Antibody recognition of a dynein light chain from Ascaridoidea

Target, dynein light chain from Ascaridoidea (possibly one domain of it): MEQKLRVSLTVSKMTSDMEQDAIACAKIAAVKYQSKSDIAAYVREQFDKRYMPRWHCIVADDFGYSVVPDPMNYICFELGSYGVLLFKSG
Starting antibody, heavy-chain then light-chain variable domain, each numbered sequentially: VH: QVQLVESGGGVVQPGRSLRLSCAASGFTFSLYAMHWVRQAPGKGLEWVAVMGAGGSNADYVDSVKGRFTISRDNSKNTLYLQMNRLRAEDTAVYYCARLIDDDDDDDDDDGDDYMPVWGQGTTVTVSS VL: DIQMTQSPSSLSASVGDRVTITCRASQGDLEYLGWYQQKPGKAPKRLIYAVDKLDSGVPSRFSGSGSGTEFTLTISSVQPEDFVTYYCLQMESPPVTFGGGTKVEIK

Every structure and outcome below is computed, not measured, so experiments could show different binding effects.

1. The first mutant joins heavy-chain D113Y to light-chain M91D, and its predicted binding is greatly reduced against the parent sequence, here the starting antibody. In the parent, M91 in CDR-L3 lies against target M52, while D113 in CDR-H3 only grazes K49. The model cannot place the mutant reliably, so its new contacts are unknown. A likely factor is the charged aspartate replacing a greasy side chain beside a greasy methionine. The parent sequence stays.

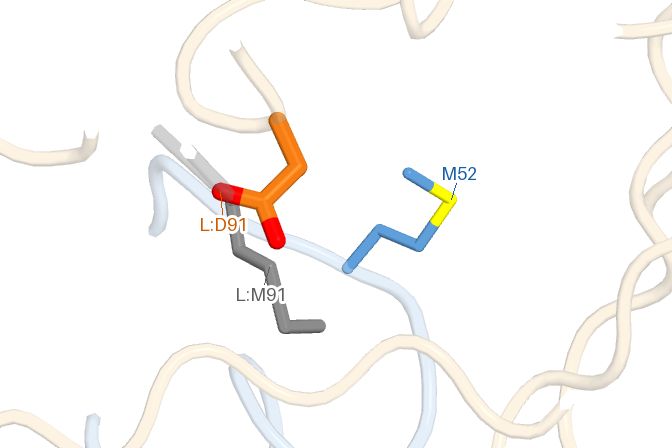
Light-chain M91D near target M52, with the old side chain in gray, the new one in orange and the target in blue. The close-ups each come from a single predicted structure, whose polar contacts are dashed; some don't hold up in repeat predictions, and the text doesn't count them.

2. Heavy-chain A53Y and light-chain Y32M make up the next mutant. Predicted binding is again greatly reduced, and the parent sequence is kept. A53, in CDR-H2, pairs backbone to backbone with target R50 and touches R50 and Y51. Light-chain Y32, in CDR-L1, hydrogen-bonds to R44 and D48 and rests on D48 and P53. No dependable pose emerges for the mutant. Plausibly, tyrosine is too bulky at 53, and methionine cannot replace the polar hydroxyl at 32; the two effects cannot be separated.

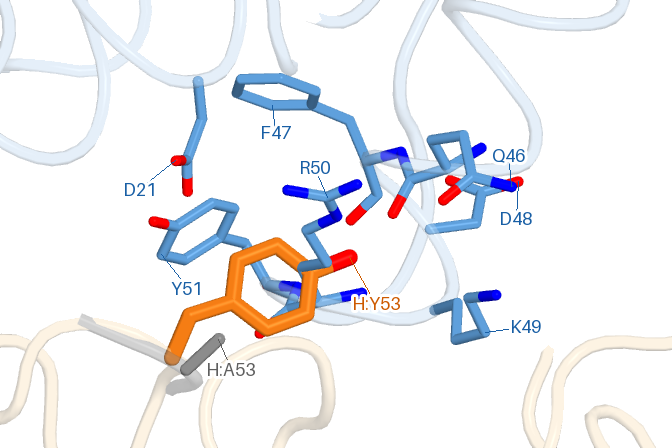
Heavy-chain A53Y laid onto the parent pose, near target K49, R50 and Y51.

3. Heavy-chain L31I is combined with light-chain Y32N, with a large predicted loss of binding, so the parent sequence remains. L31, in CDR-H1, makes only slight contact with target K49 and R50. Light-chain Y32 does more, through its hydrogen bonds to R44 and D48 and its packing on D48 and P53. The mutant's pose is unreliable. Asparagine is polar but lacks tyrosine's aromatic ring, which may cost the packing on P53.

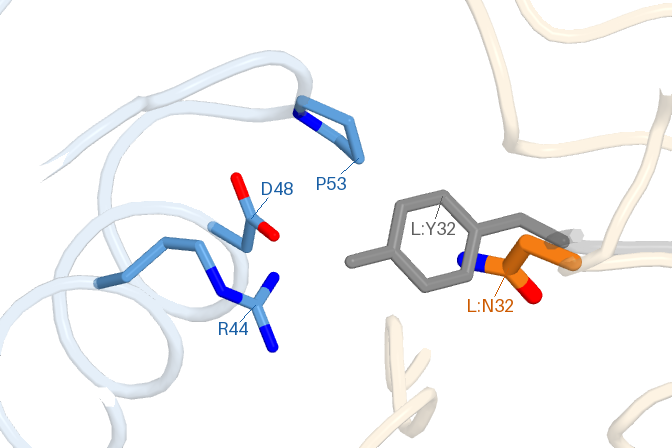
Light-chain Y32N laid onto the parent pose, near target R44, D48 and P53.

4. Two heavy-chain swaps, S56T and D103R, come next, and predicted binding is strongly reduced; the parent sequence carries on. S56, in CDR-H2, brushes target T15, and D103, in CDR-H3, has no lasting contact. With no trustworthy pose for the mutant, the contacts do not explain so large a drop. Reversing a charge in CDR-H3 is the more drastic change, but its role is unproven.

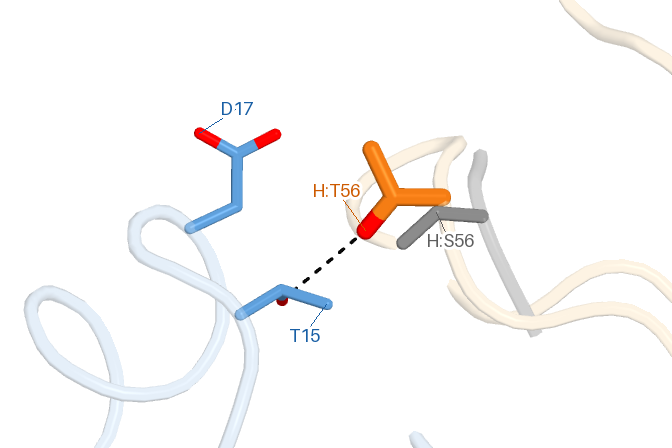
Heavy-chain S56T near target T15 and D17.

5. The heavy-chain pair L31Q/D112W gives improved predicted binding and becomes the new parent sequence. Q31 keeps the same light touch on target K49 and R50 that L31 had, and position 112, in CDR-H3, has no steady contact before or after. Elsewhere, heavy-chain N57 now packs on Y51, and I100 on M52 and P53, while light-chain M91 loses its packing on M52. A polar glutamine may suit the charged surface at 31, but the gain cannot be assigned to either swap.

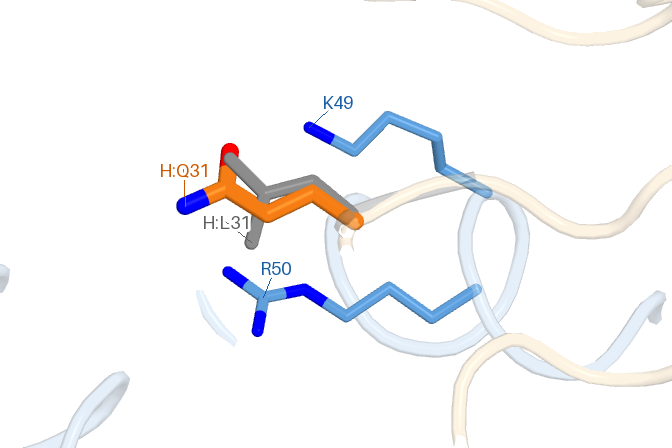
Heavy-chain L31Q near target K49 and R50.

6. On the light chain, E31Y is paired with E92D; predicted binding is reduced, and the parent sequence stands. In CDR-L1, E31 forms a salt bridge with target R44, despite sitting near the like-charged D48. Y31 only skims R44 and R54. In CDR-L3, D92 retains both the packing and the salt bridge that E92 makes with R54. The lost charge pairing at 31 is therefore the likelier weakness, though heavy-chain N57 and I100 also lose contacts with Y51 and M52.

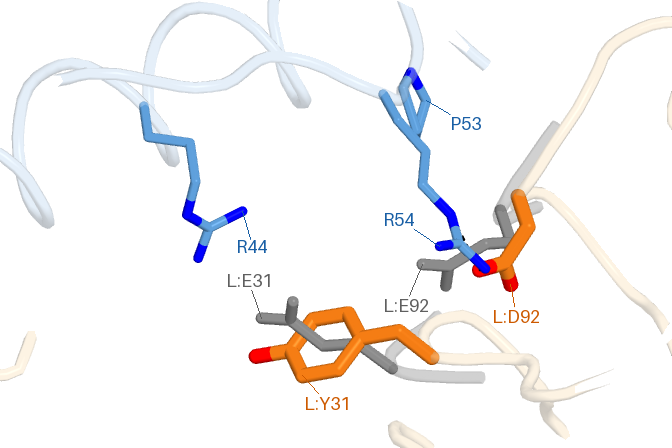
Light-chain E31Y and E92D near target R44, P53 and R54.

7. Heavy-chain D107Y joins light-chain M91L and E92D in a triple mutant. Predicted binding is improved, and all three swaps are carried forward in the new parent sequence. L91 packs on target M52, where M91 had merely grazed M52 and P53. D92 keeps the salt bridge to R54 but not the packing, and position 107, in CDR-H3, has no steady contact either way. Greasy leucine beside methionine is a sensible match, yet the swaps were not tested separately.

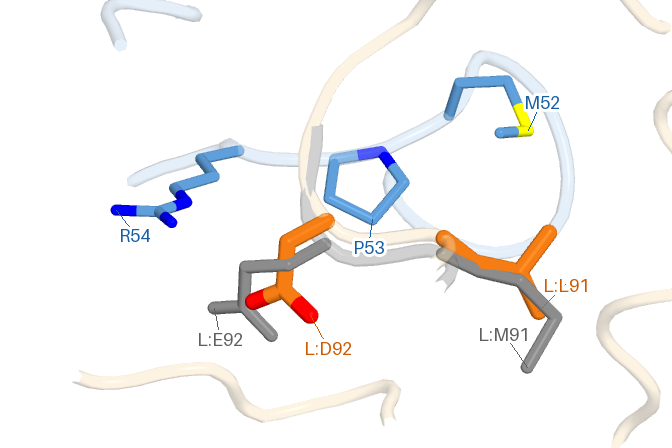
Light-chain M91L and E92D near target M52, P53 and R54.

8. Heavy-chain N57Q and D101P together leave predicted binding reduced, so the parent sequence is retained. The longer Q57 adds target M18 to the existing contact with Y51, and P101 packs on D48, K49 and P53 where D101 had hardly touched K49. In exchange, I100 loses its packing on K49, M52 and P53, and D105 comes close to the like-charged E45. Losing the greasy contacts of I100 may outweigh the new ones.

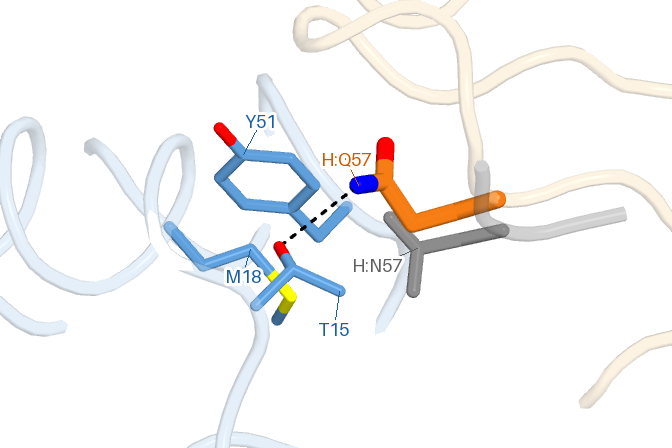
Heavy-chain N57Q near target T15, M18 and Y51.

9. Heavy-chain D105Y with light-chain Y32T proves much weaker in predicted binding, and the parent sequence is unchanged. D105, in CDR-H3, only brushes target K32. Light-chain Y32 hydrogen-bonds to D48 and packs on D48 and P53. The mutant has no reliable pose. Threonine keeps a hydroxyl but is smaller and has no ring, so lost packing is a reasonable suspicion, with D105Y a possible contributor.

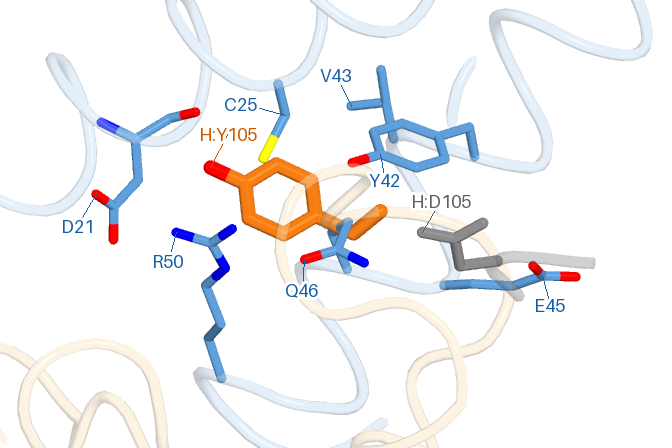
Heavy-chain D105Y laid onto the parent pose, near target Y42, E45, Q46 and R50.

10. Heavy-chain I100G and light-chain Y32S are swapped together, and predicted binding falls steeply; the parent sequence holds. I100, in CDR-H3, packs on target K49, M52 and P53, and light-chain Y32 serves D48 and P53. No pose can be trusted for the mutant. Both swaps remove bulk from packed positions, which probably leaves the surface poorly filled.

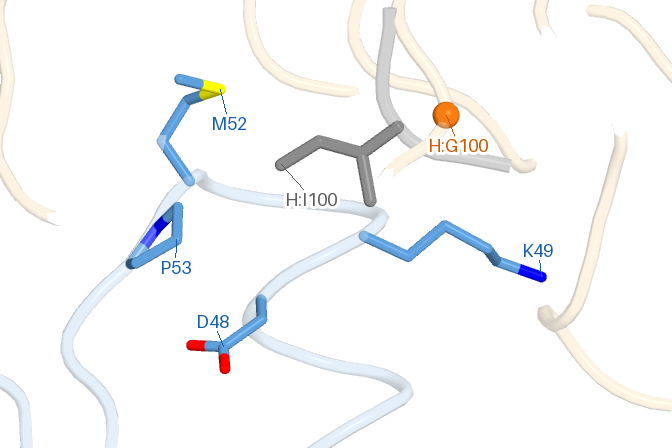
Heavy-chain I100G laid onto the parent pose, near target D48, K49, M52 and P53.

11. Three CDR-L1 swaps, light-chain D29T, L30N and Y32S, produce a mutant with greatly reduced predicted binding, leaving the parent sequence in place. D29 and L30 contact target R54 only faintly, whereas Y32 hydrogen-bonds to D48 and packs on D48 and P53. The mutant cannot be placed with confidence. Loss of the aromatic ring at 32 is the most plausible cause, but the trio does not isolate it.

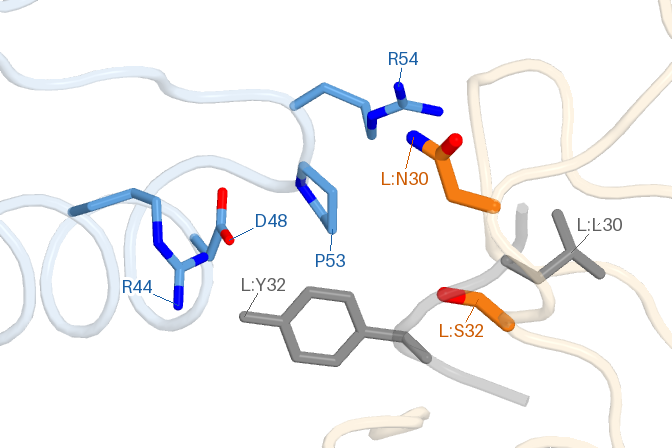
Light-chain L30N and Y32S near target R44, D48, P53 and R54.

12. Heavy-chain G52Q is made with W112D, which restores the starting residue at 112. Predicted binding is improved, and the mutant becomes the parent sequence. G52, in CDR-H2, barely meets target R50 and Y51; the Q52 side chain hydrogen-bonds to the backbone of Y51 and packs on that residue. Position 112 again lacks steady contact, and neighboring A53 gives up its packing on Y51. The new polar side chain offers a likely reason for the gain.

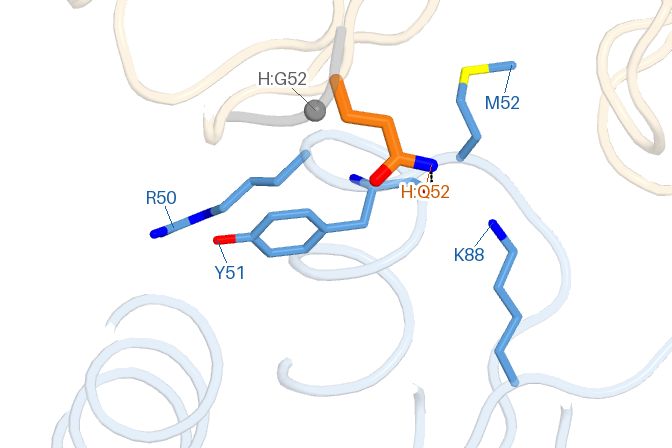
Heavy-chain G52Q near target R50, Y51, M52 and K88.

13. Heavy-chain Q31L and light-chain D92E both restore starting residues, and predicted binding is greatly reduced; the parent sequence stays. Q31 packs on target R50, while L31 only grazes K49 and R50. E92 keeps the packing and salt bridge that D92 has with R54. Greasy leucine may suit charged R50 less well, but these modest changes do not account for the size of the drop.

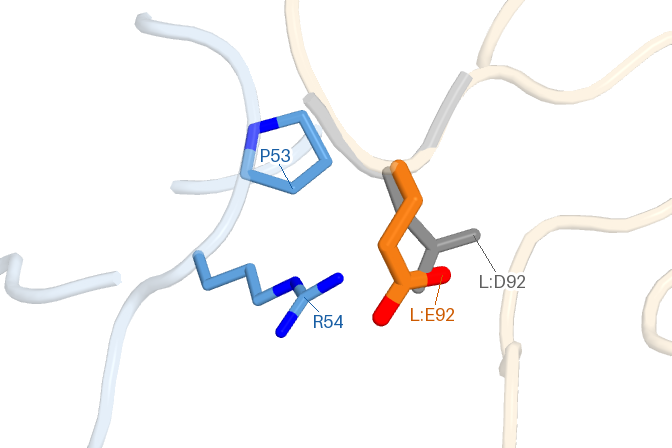
Light-chain D92E near target P53 and R54.

14. Heavy-chain D102N with light-chain Y32E brings a large predicted loss, and the parent sequence persists. D102, in CDR-H3, hydrogen-bonds to target Q46 and both packs on and forms a salt bridge with K49; N102 only skims E45, Q46 and K49. Light-chain E32 has no steady contact, and neighboring E31 loses its salt bridge to R44. Removing one negative charge beside K49 and adding another near D48 is probably unfavorable on both counts.

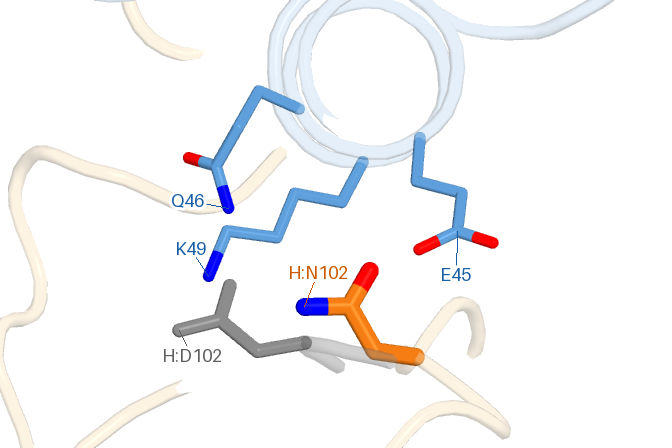
Heavy-chain D102N near target E45, Q46 and K49.

15. The heavy-chain mutant Y32S/Q52L has reduced predicted binding, so the parent sequence is kept. Heavy-chain Y32, in CDR-H1, packs on target K49, but S32 merely touches K49 and R50. L52 packs on Y51 and M52 without the hydrogen bond Q52 makes to the Y51 backbone. Lost bulk at 32 and lost polarity at 52 could each contribute, even though A53 regains packing on Y51.

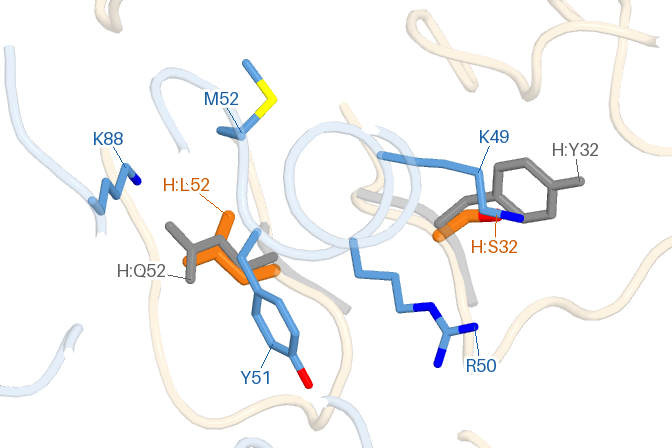
Heavy-chain Y32S and Q52L near target K49, R50, Y51 and M52.

16. Heavy-chain D104G and light-chain D92W form a mutant whose predicted binding is far lower, and the parent sequence remains. W92 still packs on target R54 but has no charge for the salt bridge. D104 had only brushed Y33. The whole antibody also shifts: heavy-chain I100 loses K49 and P53, and D102 no longer packs on K49, while Y107 reaches D38 and A41 and D109 pairs with K32. The missing charge at 92 is a likely contributor.

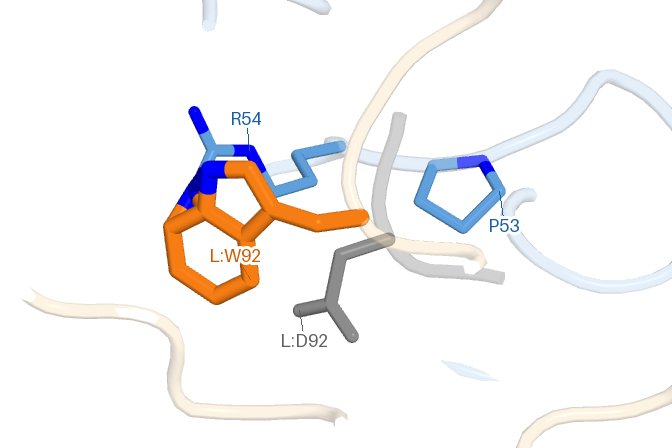
Light-chain D92W near target P53 and R54.

17. With heavy-chain Q31K and Q52D, predicted binding is greatly reduced and the parent sequence is not replaced. K31 still packs on target R50 but sets positive charge against positive charge. D52 still packs on Y51, without the hydrogen bond to its backbone. Repulsion at 31 and the lost bond at 52 are both reasonable causes; a new contact from Y107 to I28 does not compensate.

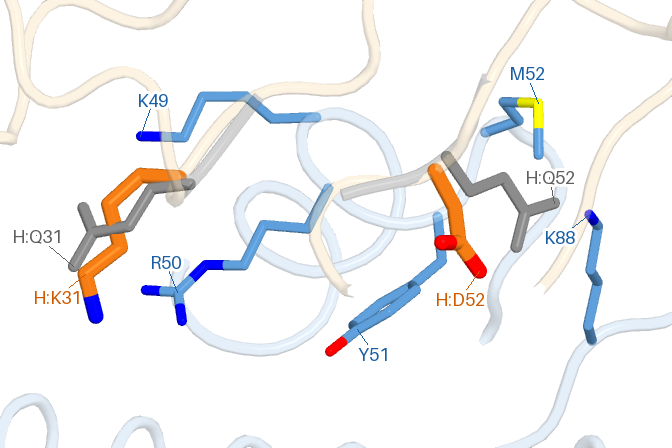
Heavy-chain Q31K and Q52D near target K49, R50, Y51 and M52.

18. Heavy-chain D105V and light-chain E31D give reduced predicted binding, and the parent sequence stands. D31 pairs with target R54 instead of R44, the partner of E31. V105 loses the faint contact D105 had with Y33. The shorter acid at 31 may simply be unable to serve R44, though the swap at 105 could also matter.

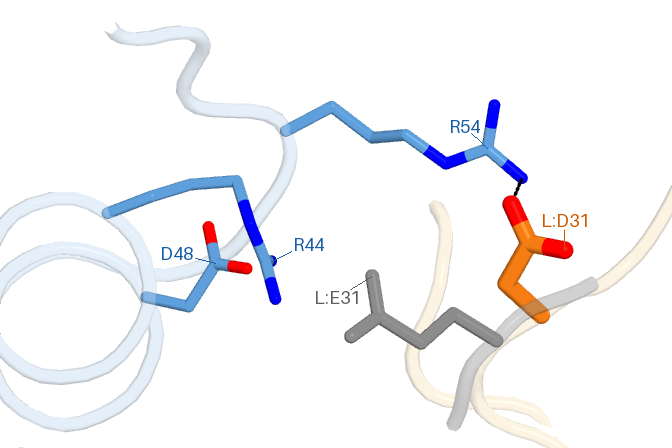
Light-chain E31D near target R44, D48 and R54.

The best design overall is the mutant from trial 12, predicted to bind far better than the starting antibody. It carries heavy-chain L31Q, G52Q and D107Y with light-chain M91L and E92D.

Final antibody, heavy chain then light chain: VH: QVQLVESGGGVVQPGRSLRLSCAASGFTFSQYAMHWVRQAPGKGLEWVAVMQAGGSNADYVDSVKGRFTISRDNSKNTLYLQMNRLRAEDTAVYYCARLIDDDDDDYDDDGDDYMPVWGQGTTVTVSS VL: DIQMTQSPSSLSASVGDRVTITCRASQGDLEYLGWYQQKPGKAPKRLIYAVDKLDSGVPSRFSGSGSGTEFTLTISSVQPEDFVTYYCLQLDSPPVTFGGGTKVEIK

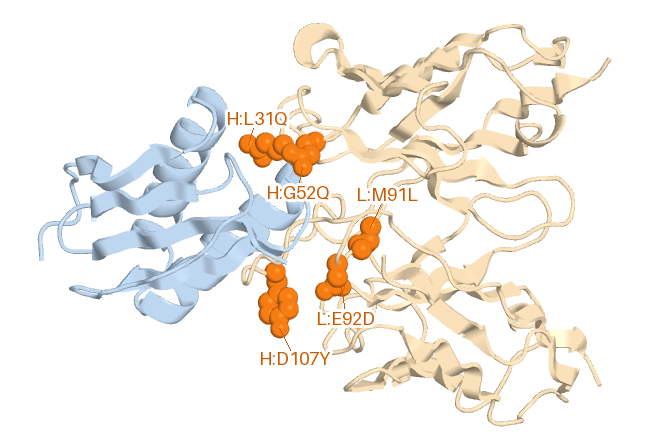
The whole final complex, with the target in pale blue, the antibody in pale orange and the side chains that differ from the start as orange spheres.

The predictions favor a binder that matches a charged surface with a greasy patch in its midst. Light-chain Y32 looks hardest to replace: M, N, T, S and E all accompany large losses, though always beside other swaps. It offers both a ring for P53 and a polar group for D48. Acids suit the target's basic residues: heavy-chain D102 for K49, light-chain E31 for R44 and light-chain D92 for R54. At 92, glutamate keeps the same contacts, so the preference for aspartate is less certain.

Around M52 and P53, greasy side chains fit best, notably heavy-chain I100 and light-chain L91. In CDR-H1, Y32 supplies bulk over K49, and an uncharged polar Q31 seems better beside R50 than leucine or lysine. In CDR-H2, Q52 suits the Y51 backbone better than leucine or aspartate appear to, while A53 is best left small. The things to avoid are positive charge facing R50, extra negative charge near D48, and lost bulk at I100 or light-chain Y32. Since every mutant combines swaps, these remain predicted preferences, not isolated effects.